**Scientist:** The starting design is a nanobody against a Gp49-like PF05973 family protein from Bacteroidales.

Target: MDEQIREIFYSEDYESFYSMLNVRQQEKYDYVEHIIKTQRIVNSKFIKKIEGSEFYEARISVGSDEYRTIVFAINASNFVDCSQVLFLNSFLKKDKKQYKKEVRKAEKLIEKYLED

Starting nanobody: QVQLQESGGGLVQAGGSLRLSCAASGRTDDIDVMAWFRQTPGKEREFVAAIFLEIGFTLYADSVKGRLTISRGNAKNTVSLQMNVLKPDDTAVYYCAALEFSGNKIKHYWGQGTQVTVSS

Folding the sequences together gives this model.
């Protein structure tokens, strides 16, 4: 049906966060993941560049809750051309001040991922 | 598969500089990242620096930021580590690594290592 054009790699931090989600939350996460895997041009509703960083945010809505996953495009400088992405940390968005902390965490998660 | 050859190690006084080089050969088309790790006797190998080859993104351990710089070399599939303001704590065997993302995991290829010794 849908041909995958991006391979996704997962940090341990992401996997732990995902495993703590309930079924409804996981279904929404799976939907956004499917979009990222299969659509060449991903609508900004689902993926958006984080200004001032090397990272993107995947955007997951569950009812009134807005979740974010920090995503790194491994093999291209733009998301459209990228075929390998790394999912790093995920969190419930409360305010924009969280991004500075979460981006710094994402950098450490990449370092940890490369060690393993 | 992939073979890595480090060079440039040696003895240097504290405050000095060294430049390490690493060349990858063999089946290198799928290498995504080249990196440097280091190890002292009795301790685990630790991350030093990495460069994502396609996009040029670089990443450094906190202990080396501002002193060590990873960059692409002049030859294809070559990286270097410029080491400035060296400290005795930088003494270690430095290993070059090539990393391939495949099958939802990383495959590591390792060089033989090159000794860096910083005297006080």
């Amino acid at each position: 049906m849908d041909e995958q054009i991006r391979e996704i790699f997962y940090s341990e931090d992401y996997e732990s966060f995902y495993s703590m989600l309930n079924v409804r939350q996981q279904e929404k996460y799976d939907y956004v993941e499917h979009i990222i895997k299969t659509q060449r041009i991903v609508n900004s509703k689902f993926i958006k560049k984080i200004e001032g960083s090397e990272f993107y945010e995947a955007r997951i809505s569950v009812g009134s809750d807005e979740y974010r996953t920090i995503v790194f495009a491994i093999n291209a400088s733009n998301f459209v051309d990228c075929s390998q992405v790394l999912f790093l940390n995920s969190f419930l968005k409360k305010d924009k001040k969280q991004y500075k902390k979460e981006v710094r965490k994402a950098e450490k998660l990449i370092e940890k991922y490369l060690e393993d | 598969q992939v073979q890595l050859q480090e060079s440039g190690g040696g003895l240097v006084q504290a405050g000095g500089s060294l430049r390490l080089s690493c060349a990858a050969s063999g089946r290198t088309d799928d290498i995504d990242v080249m990196a440097w790790f280091r190890q002292t006797p009795g301790k685990e190998r630790e991350f030093v620096a990495a460069i994502f080859l396609e996009i040029g993104f670089t990443l450094y351990a906190d202990s080396v930021k501002g002193r060590l710089t990873i960059s692409r070399g002049n030859a294809k599939n070559t990286v270097s580590l410029q080491m400035n303001v060296l400290k005795p704590d930088d003494t270690a065997v430095y290993y070059c690594a090539a990393l391939e993302f495949s099958g939802n995991k990383i495959k590591h290829y390792w060089g033989q290592g090159t000794q860096v010794t910083v005297s006080s």

How does it sit on the target?

**Colleague:** Both the structures and the outcomes come from computer predictions, with nothing measured in a lab. Numbering is sequential along each chain, not by an antibody scheme.

The binder's Val33, Phe52, Leu99, Phe101 and Ile106 gather around Leu114 on a target helix. CDR2 also covers the target's Phe72 and the loop from Ile74 to Ser77, while CDR3 reaches target strand residues Glu7, Phe9 and Gln84. In the framework, Phe37 and Phe47 lie against the helix, and Asp62 forms a salt bridge with target Lys108.

**Scientist:** The first candidate is K105G, in CDR3. What does it do?

**Colleague:** Lys105 only grazes target Phe9 and Tyr113. With glycine, the design is predicted to bind better and becomes the running best. Gly105 is just as peripheral, and the binder's Asn104 loses its backbone hydrogen bond to target Glu7, so the contacts don't explain the gain. Glycine may let the loop bend more comfortably.

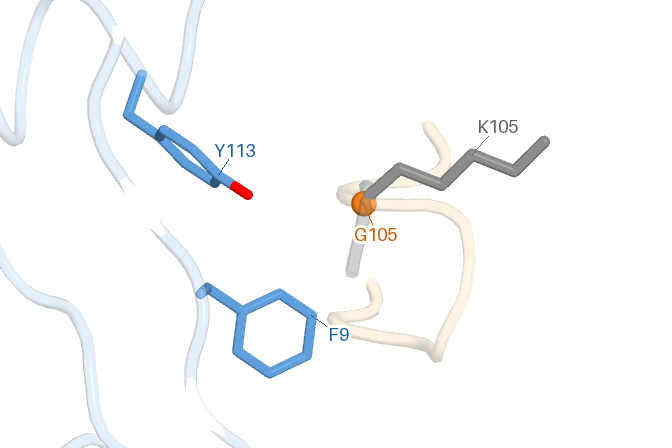
K105G beside target Phe9 and Tyr113, with the old side chain gray, the new one orange and target residues blue. The close-ups each come from a single predicted structure, whose polar contacts are dashed; the text follows the consensus of the predictions, so the two can differ.

**Scientist:** Building on that, what about V33I in CDR1?

**Colleague:** Val33 rests against target Leu114. The modelled interaction gets much weaker, so valine stays. Isoleucine still reaches Leu114, but the binder's Phe52 and Phe101 both lose contact with it. The extra carbon probably crowds those neighbors.

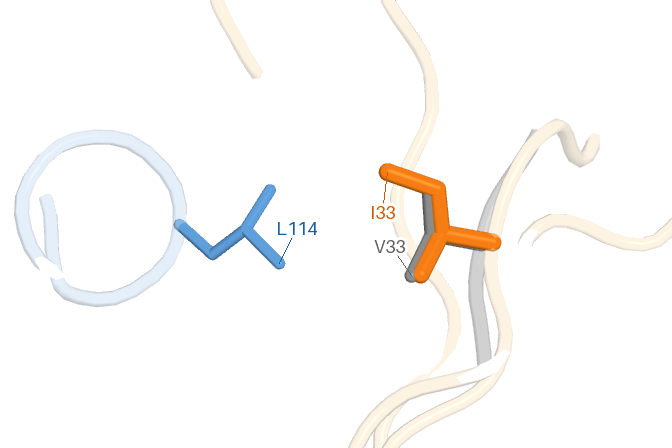
V33I next to target Leu114.

**Scientist:** And L59F in CDR2 together with I106R in CDR3?

**Colleague:** Leu59 lies against target Glu107 and Ile110, and Ile106 against target Tyr113 and Leu114. This candidate ranks worse and is dropped. Phe59 keeps Ile110 but trades Glu107 for target Phe72. Arg106 hydrogen bonds to Tyr113 and reaches target Asp116, but leaves Leu114. The new polar contacts may not repay the lost packing, though either substitution could be responsible.

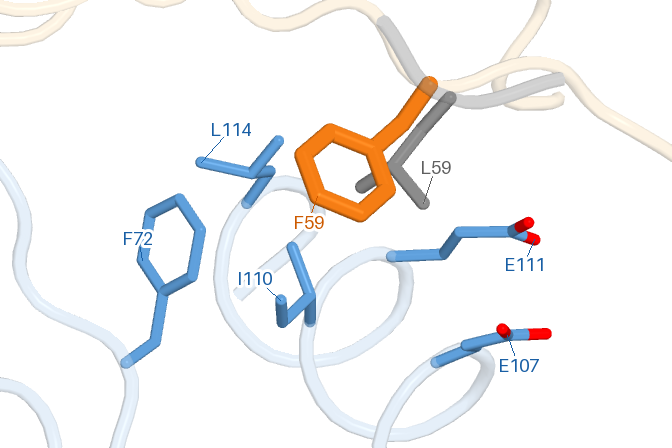
L59F among target Phe72, Glu107, Ile110, Glu111 and Leu114.

**Scientist:** What happens with D32Q and F52L?

**Colleague:** Asp32 in CDR1 just brushes target Gln84, while Phe52 in CDR2 nestles among target Phe72, Ile74, Ile110 and Leu114. By the model, this candidate is far less likely to bind, and neither substitution is kept. The nanobody can't be placed reliably, so there are no new contacts to read. Losing a ring from that hydrophobic patch is a plausible cause, but its effect isn't isolated.

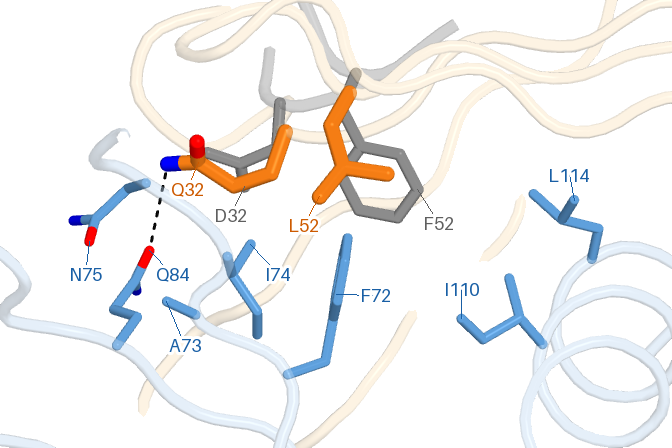
F52L and D32Q with target residues including Phe72, Ile74, Gln84, Ile110 and Leu114.

**Scientist:** How does F101M fare, in CDR3?

**Colleague:** Phe101 touches target Phe9, Ile74, Tyr113 and Leu114, and its backbone hydrogen bonds to target Gln84. Predicted binding is sharply reduced, so phenylalanine stays. Methionine keeps that bond, Ile74 and Tyr113, but loses Phe9 and Leu114. A slim, flexible chain seems unable to fill the space as the flat ring does.

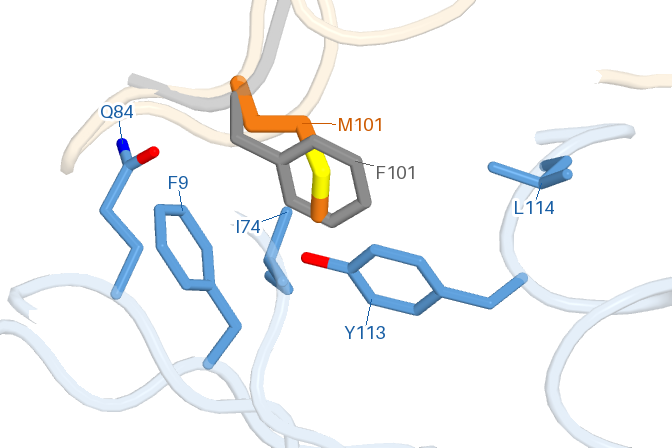
F101M amid target Phe9, Ile74, Gln84, Tyr113 and Leu114.

**Scientist:** What about F101Y, paired with I55S in CDR2?

**Colleague:** Phe101 starts with those same contacts, and Ile55 leans on target Phe72 and Ala76. The pair ranks far worse and is set aside. Ser55 touches target Ser77 instead, and Tyr101 loses Leu114. Elsewhere, binder Phe47 gains Leu114, but Phe52 loses target Ile74 and Leu59 loses target Glu107. Hydroxyls may suit these largely nonpolar spots poorly, although the two effects can't be separated.

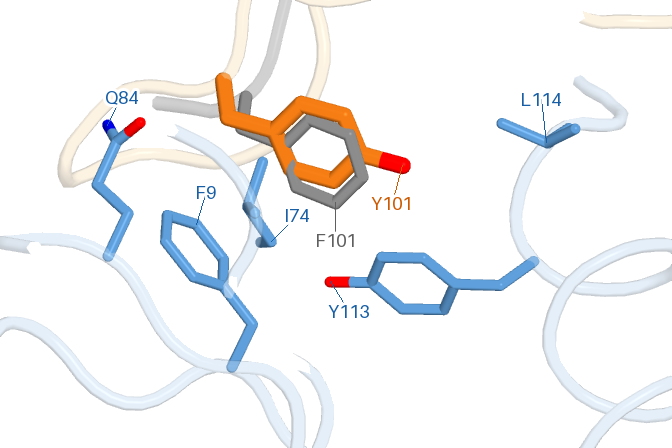
F101Y with target Phe9, Ile74, Gln84, Tyr113 and Leu114.

**Scientist:** Next is D32N with E54D. What changes?

**Colleague:** Asp32 has only its glancing contact with target Gln84, and the binder's Glu54 sits against target Asn75. The modelled interaction gets stronger, and both substitutions join K105G in the running best. Asn32 hydrogen bonds to Gln84 and settles against target Ile74, while Asp54 keeps Asn75. A neutral amide can donate a hydrogen bond and is probably easier to bury beside isoleucine than a charge, but the shorter Asp54 may contribute too.

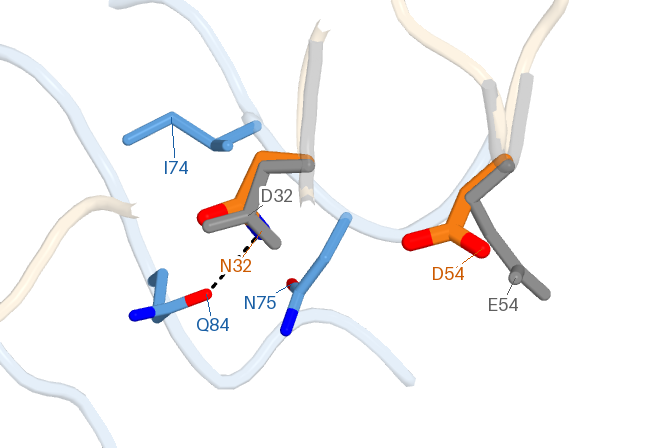
D32N and E54D near target Ile74, Asn75 and Gln84.

**Scientist:** From that running best, what does F101W do?

**Colleague:** Here Phe101 contacts target Phe9, Ile74 and Tyr113, with its backbone bond to target Gln84. The candidate is predicted to bind far worse and isn't kept. Tryptophan retains all of those, and binder Gly103 gains a backbone hydrogen bond to target Glu7, so the contacts leave the drop unexplained. Perhaps the larger ring strains a closely fitted site.

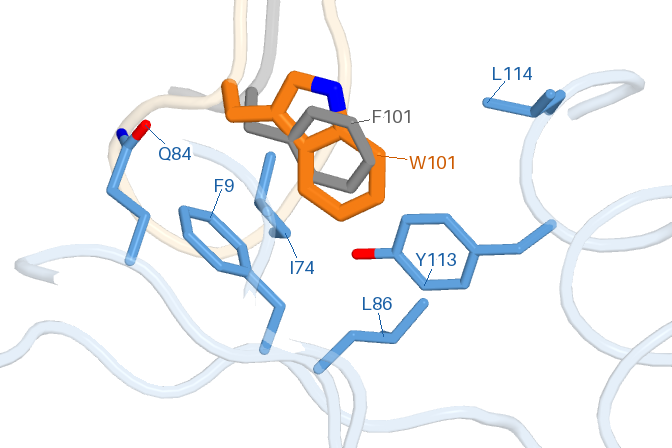
F101W among target Phe9, Ile74, Gln84, Leu86, Tyr113 and Leu114.

**Scientist:** And L59Y on its own?

**Colleague:** Leu59 now rests on Ile110 and Glu111 of the target helix. Predicted binding is greatly reduced, so leucine remains. Tyrosine keeps Ile110 and hydrogen bonds to the target's Glu54, but loses Glu111, and binder Phe101 loses its bond to target Gln84. A ring here may nudge the nanobody out of position, which would also fit the candidate containing L59F.

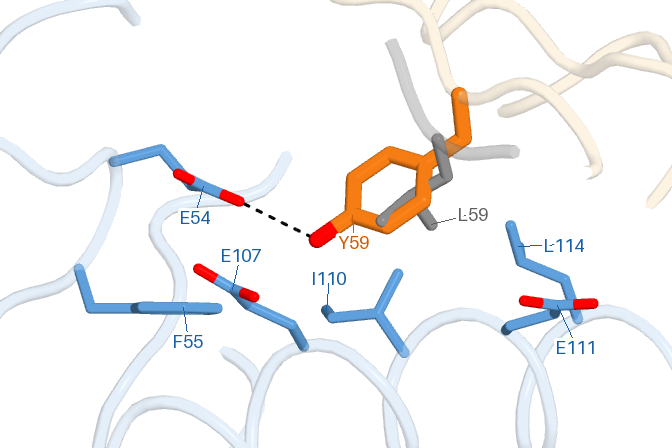
L59Y with target Glu54, Phe55, Glu107, Ile110, Glu111 and Leu114.

**Scientist:** What comes of combining F52L and F101V?

**Colleague:** Phe52 spans target Phe72, Ile74, Ile110 and Leu114, and Phe101 meets target Phe9, Ile74, Tyr113 and Gln84. This candidate ranks far worse, leaving the running best in place. The model finds no dependable arrangement for the complex. Shrinking both rings probably leaves too much hydrophobic surface uncovered, though each one's share is unknown.

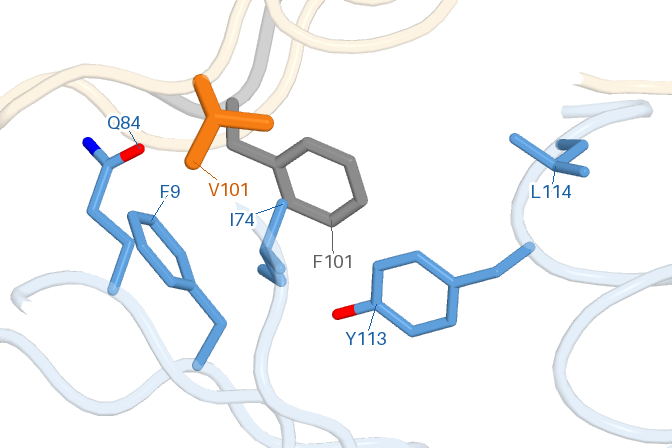
F101V beside target Phe9, Ile74, Gln84, Tyr113 and Leu114.

**Scientist:** How about I55V with I106V?

**Colleague:** Ile55 touches target Phe72, Ala76 and Ser77, and Ile106 touches target Tyr113 and Leu114. Predicted binding is essentially unchanged, and the running best keeps both isoleucines. Val55 holds only Ala76, and Val106 only Tyr113. The lost contacts seem to matter little, unless the substitutions offset each other.

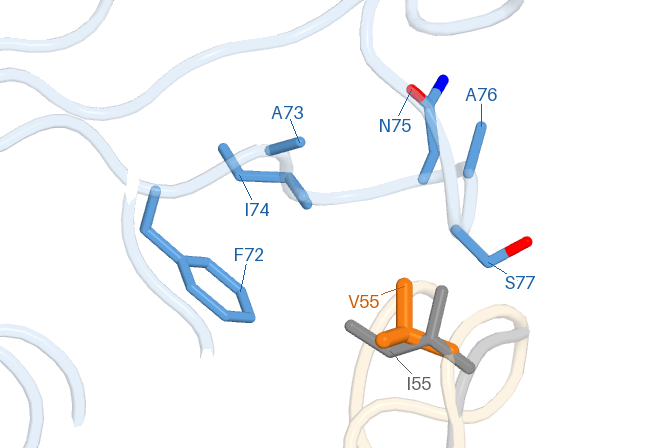
I55V along the target stretch from Phe72 to Ser77.

**Scientist:** And I106T alone?

**Colleague:** Ile106 again starts on target Tyr113 and Leu114. The candidate ranks about the same and isn't carried forward. Threonine keeps only Tyr113, and binder Phe101 loses its backbone bond to target Gln84. This position apparently tolerates a smaller branched side chain, even a somewhat polar one.

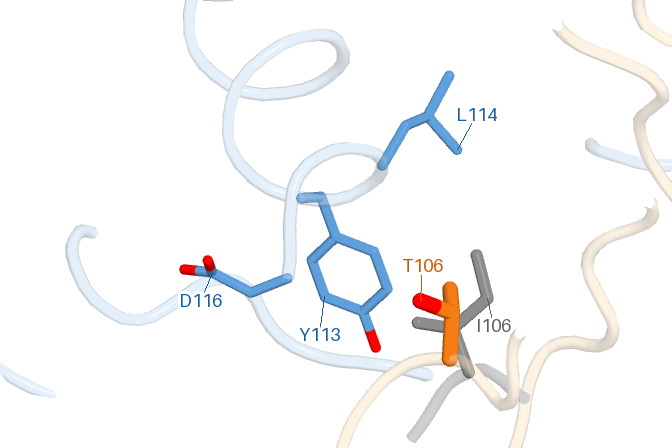
I106T near target Tyr113, Leu114 and Asp116.

**Scientist:** What does S102I do in CDR3?

**Colleague:** Ser102 only skims target Glu7 and Phe9. The modelled interaction is about as strong as before, so serine stays. Isoleucine merely brushes Phe9, suggesting that its added hydrophobic surface finds little to bury against.

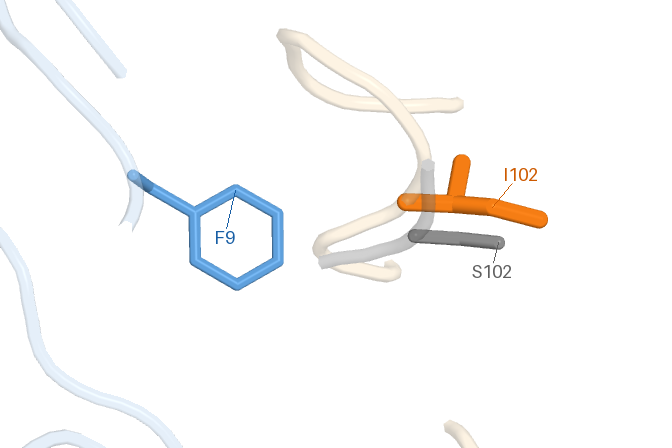
S102I beside target Phe9.

**Scientist:** What about I55W and F57I, both in CDR2?

**Colleague:** Ile55 lies on target Phe72, Ala76 and Ser77, and Phe57 on target Glu54 and Phe72. The model makes this candidate much less likely to bind, and it is discarded. Trp55 leaves Phe72, lies along target Asn75 to Ser77 and hydrogen bonds to the backbone of target Ile74. Ile57 keeps the old partners. Meanwhile, binder Asn32, Val33 and Phe52 lose their packing against target Ile74, Leu114 and Ile110, respectively. The bulky tryptophan may lever them away, but the lost ring at 57 could also matter.

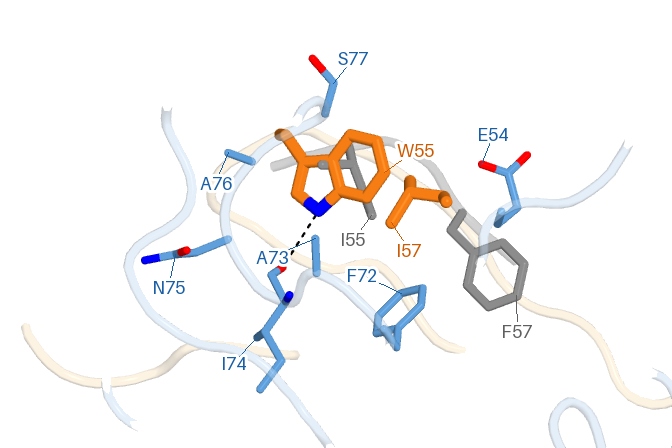
I55W and F57I with target Glu54 and the stretch from Phe72 to Ser77.

**Scientist:** How does S102A compare with the running best?

**Colleague:** Ser102 has just those faint contacts with target Glu7 and Phe9. With alanine, the design is predicted to bind about equally well, and the running best stands. Ala102 grazes only Phe9, so the serine hydroxyl appears dispensable.

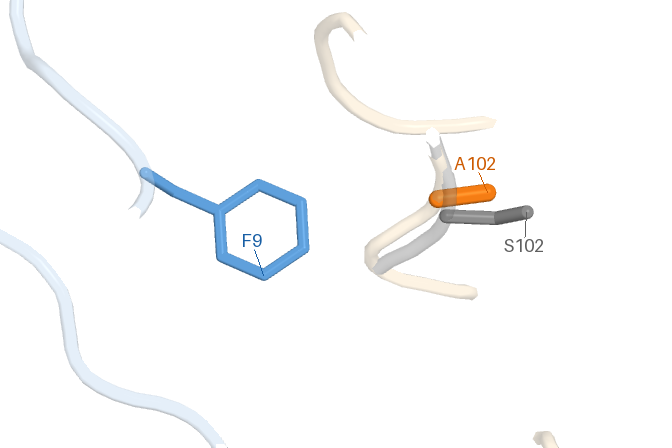
S102A next to target Phe9.

**Scientist:** And F57L with G105K, which restores the original lysine?

**Colleague:** Phe57 sits against target Glu54 and Phe72, while Gly105 hardly meets target Phe9 and Tyr113. The modelled interaction gets far weaker, so neither is adopted. Leu57 keeps the same partners, and Lys105 brushes Phe9. Binder Gly103 and Asn104 regain backbone hydrogen bonds to target Glu7, but Ile55 loses target Phe72 and Ile106 loses target Leu114. Undoing the glycine probably costs something, given its earlier effect alone, and removing the ring may add to that.

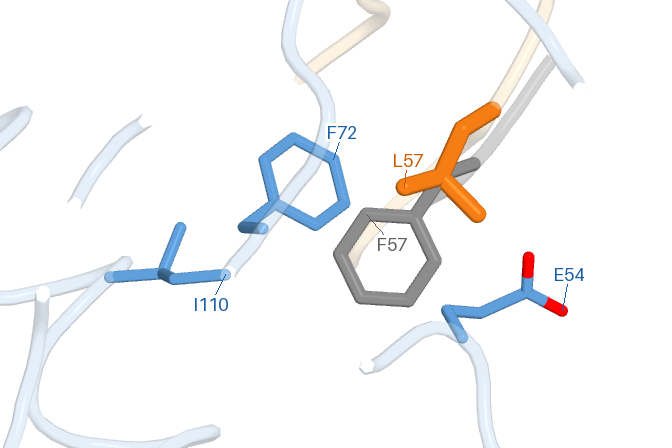
F57L among target Glu54, Phe72 and Ile110.

**Scientist:** Which design comes out best overall?

**Colleague:** The one carrying D32N, E54D and K105G. It is predicted to bind better than the start, and the model is confident in its interface.

Final nanobody: QVQLQESGGGLVQAGGSLRLSCAASGRTDDINVMAWFRQTPGKEREFVAAIFLDIGFTLYADSVKGRLTISRGNAKNTVSLQMNVLKPDDTAVYYCAALEFSGNGIKHYWGQGTQVTVSS

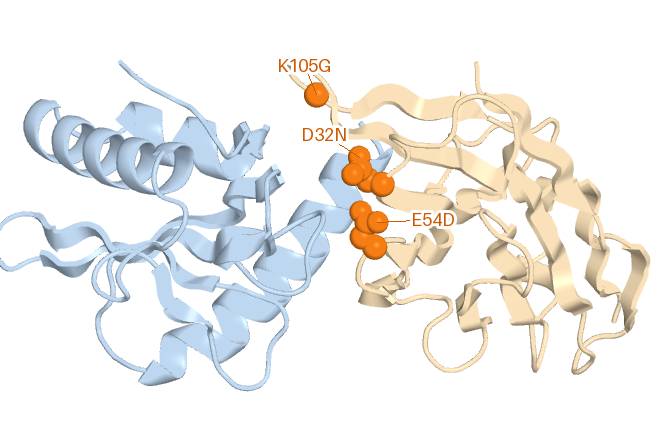
The whole final complex, with the target pale blue, the binder pale orange and side chains that differ from the start as orange spheres.

**Scientist:** So what does this target want from a binder?

**Colleague:** The predictions favor a closely fitted hydrophobic cover over the target's Phe9, Phe72, Ile74, Ile110, Tyr113 and Leu114. On the binder, single substitutions support phenylalanine at 101, valine at 33 and leucine at 59. Phenylalanines at 52 and 57 also look important, though that evidence comes only from pairs.

Around that core, the predictions favor glycine at 105, and asparagine at 32 together with aspartate at 54. Position 102 is permissive, 106 accepts valine or threonine, and 55 accepts valine, at least alongside Val106.

They disfavor extra bulk at 33 or 59, reshaping the ring at 101, and giving up core packing for hydrogen bonds. Several candidates gain such a bond and still rank worse, so a new polar contact looks most promising when the hydrophobic fit around it is largely preserved.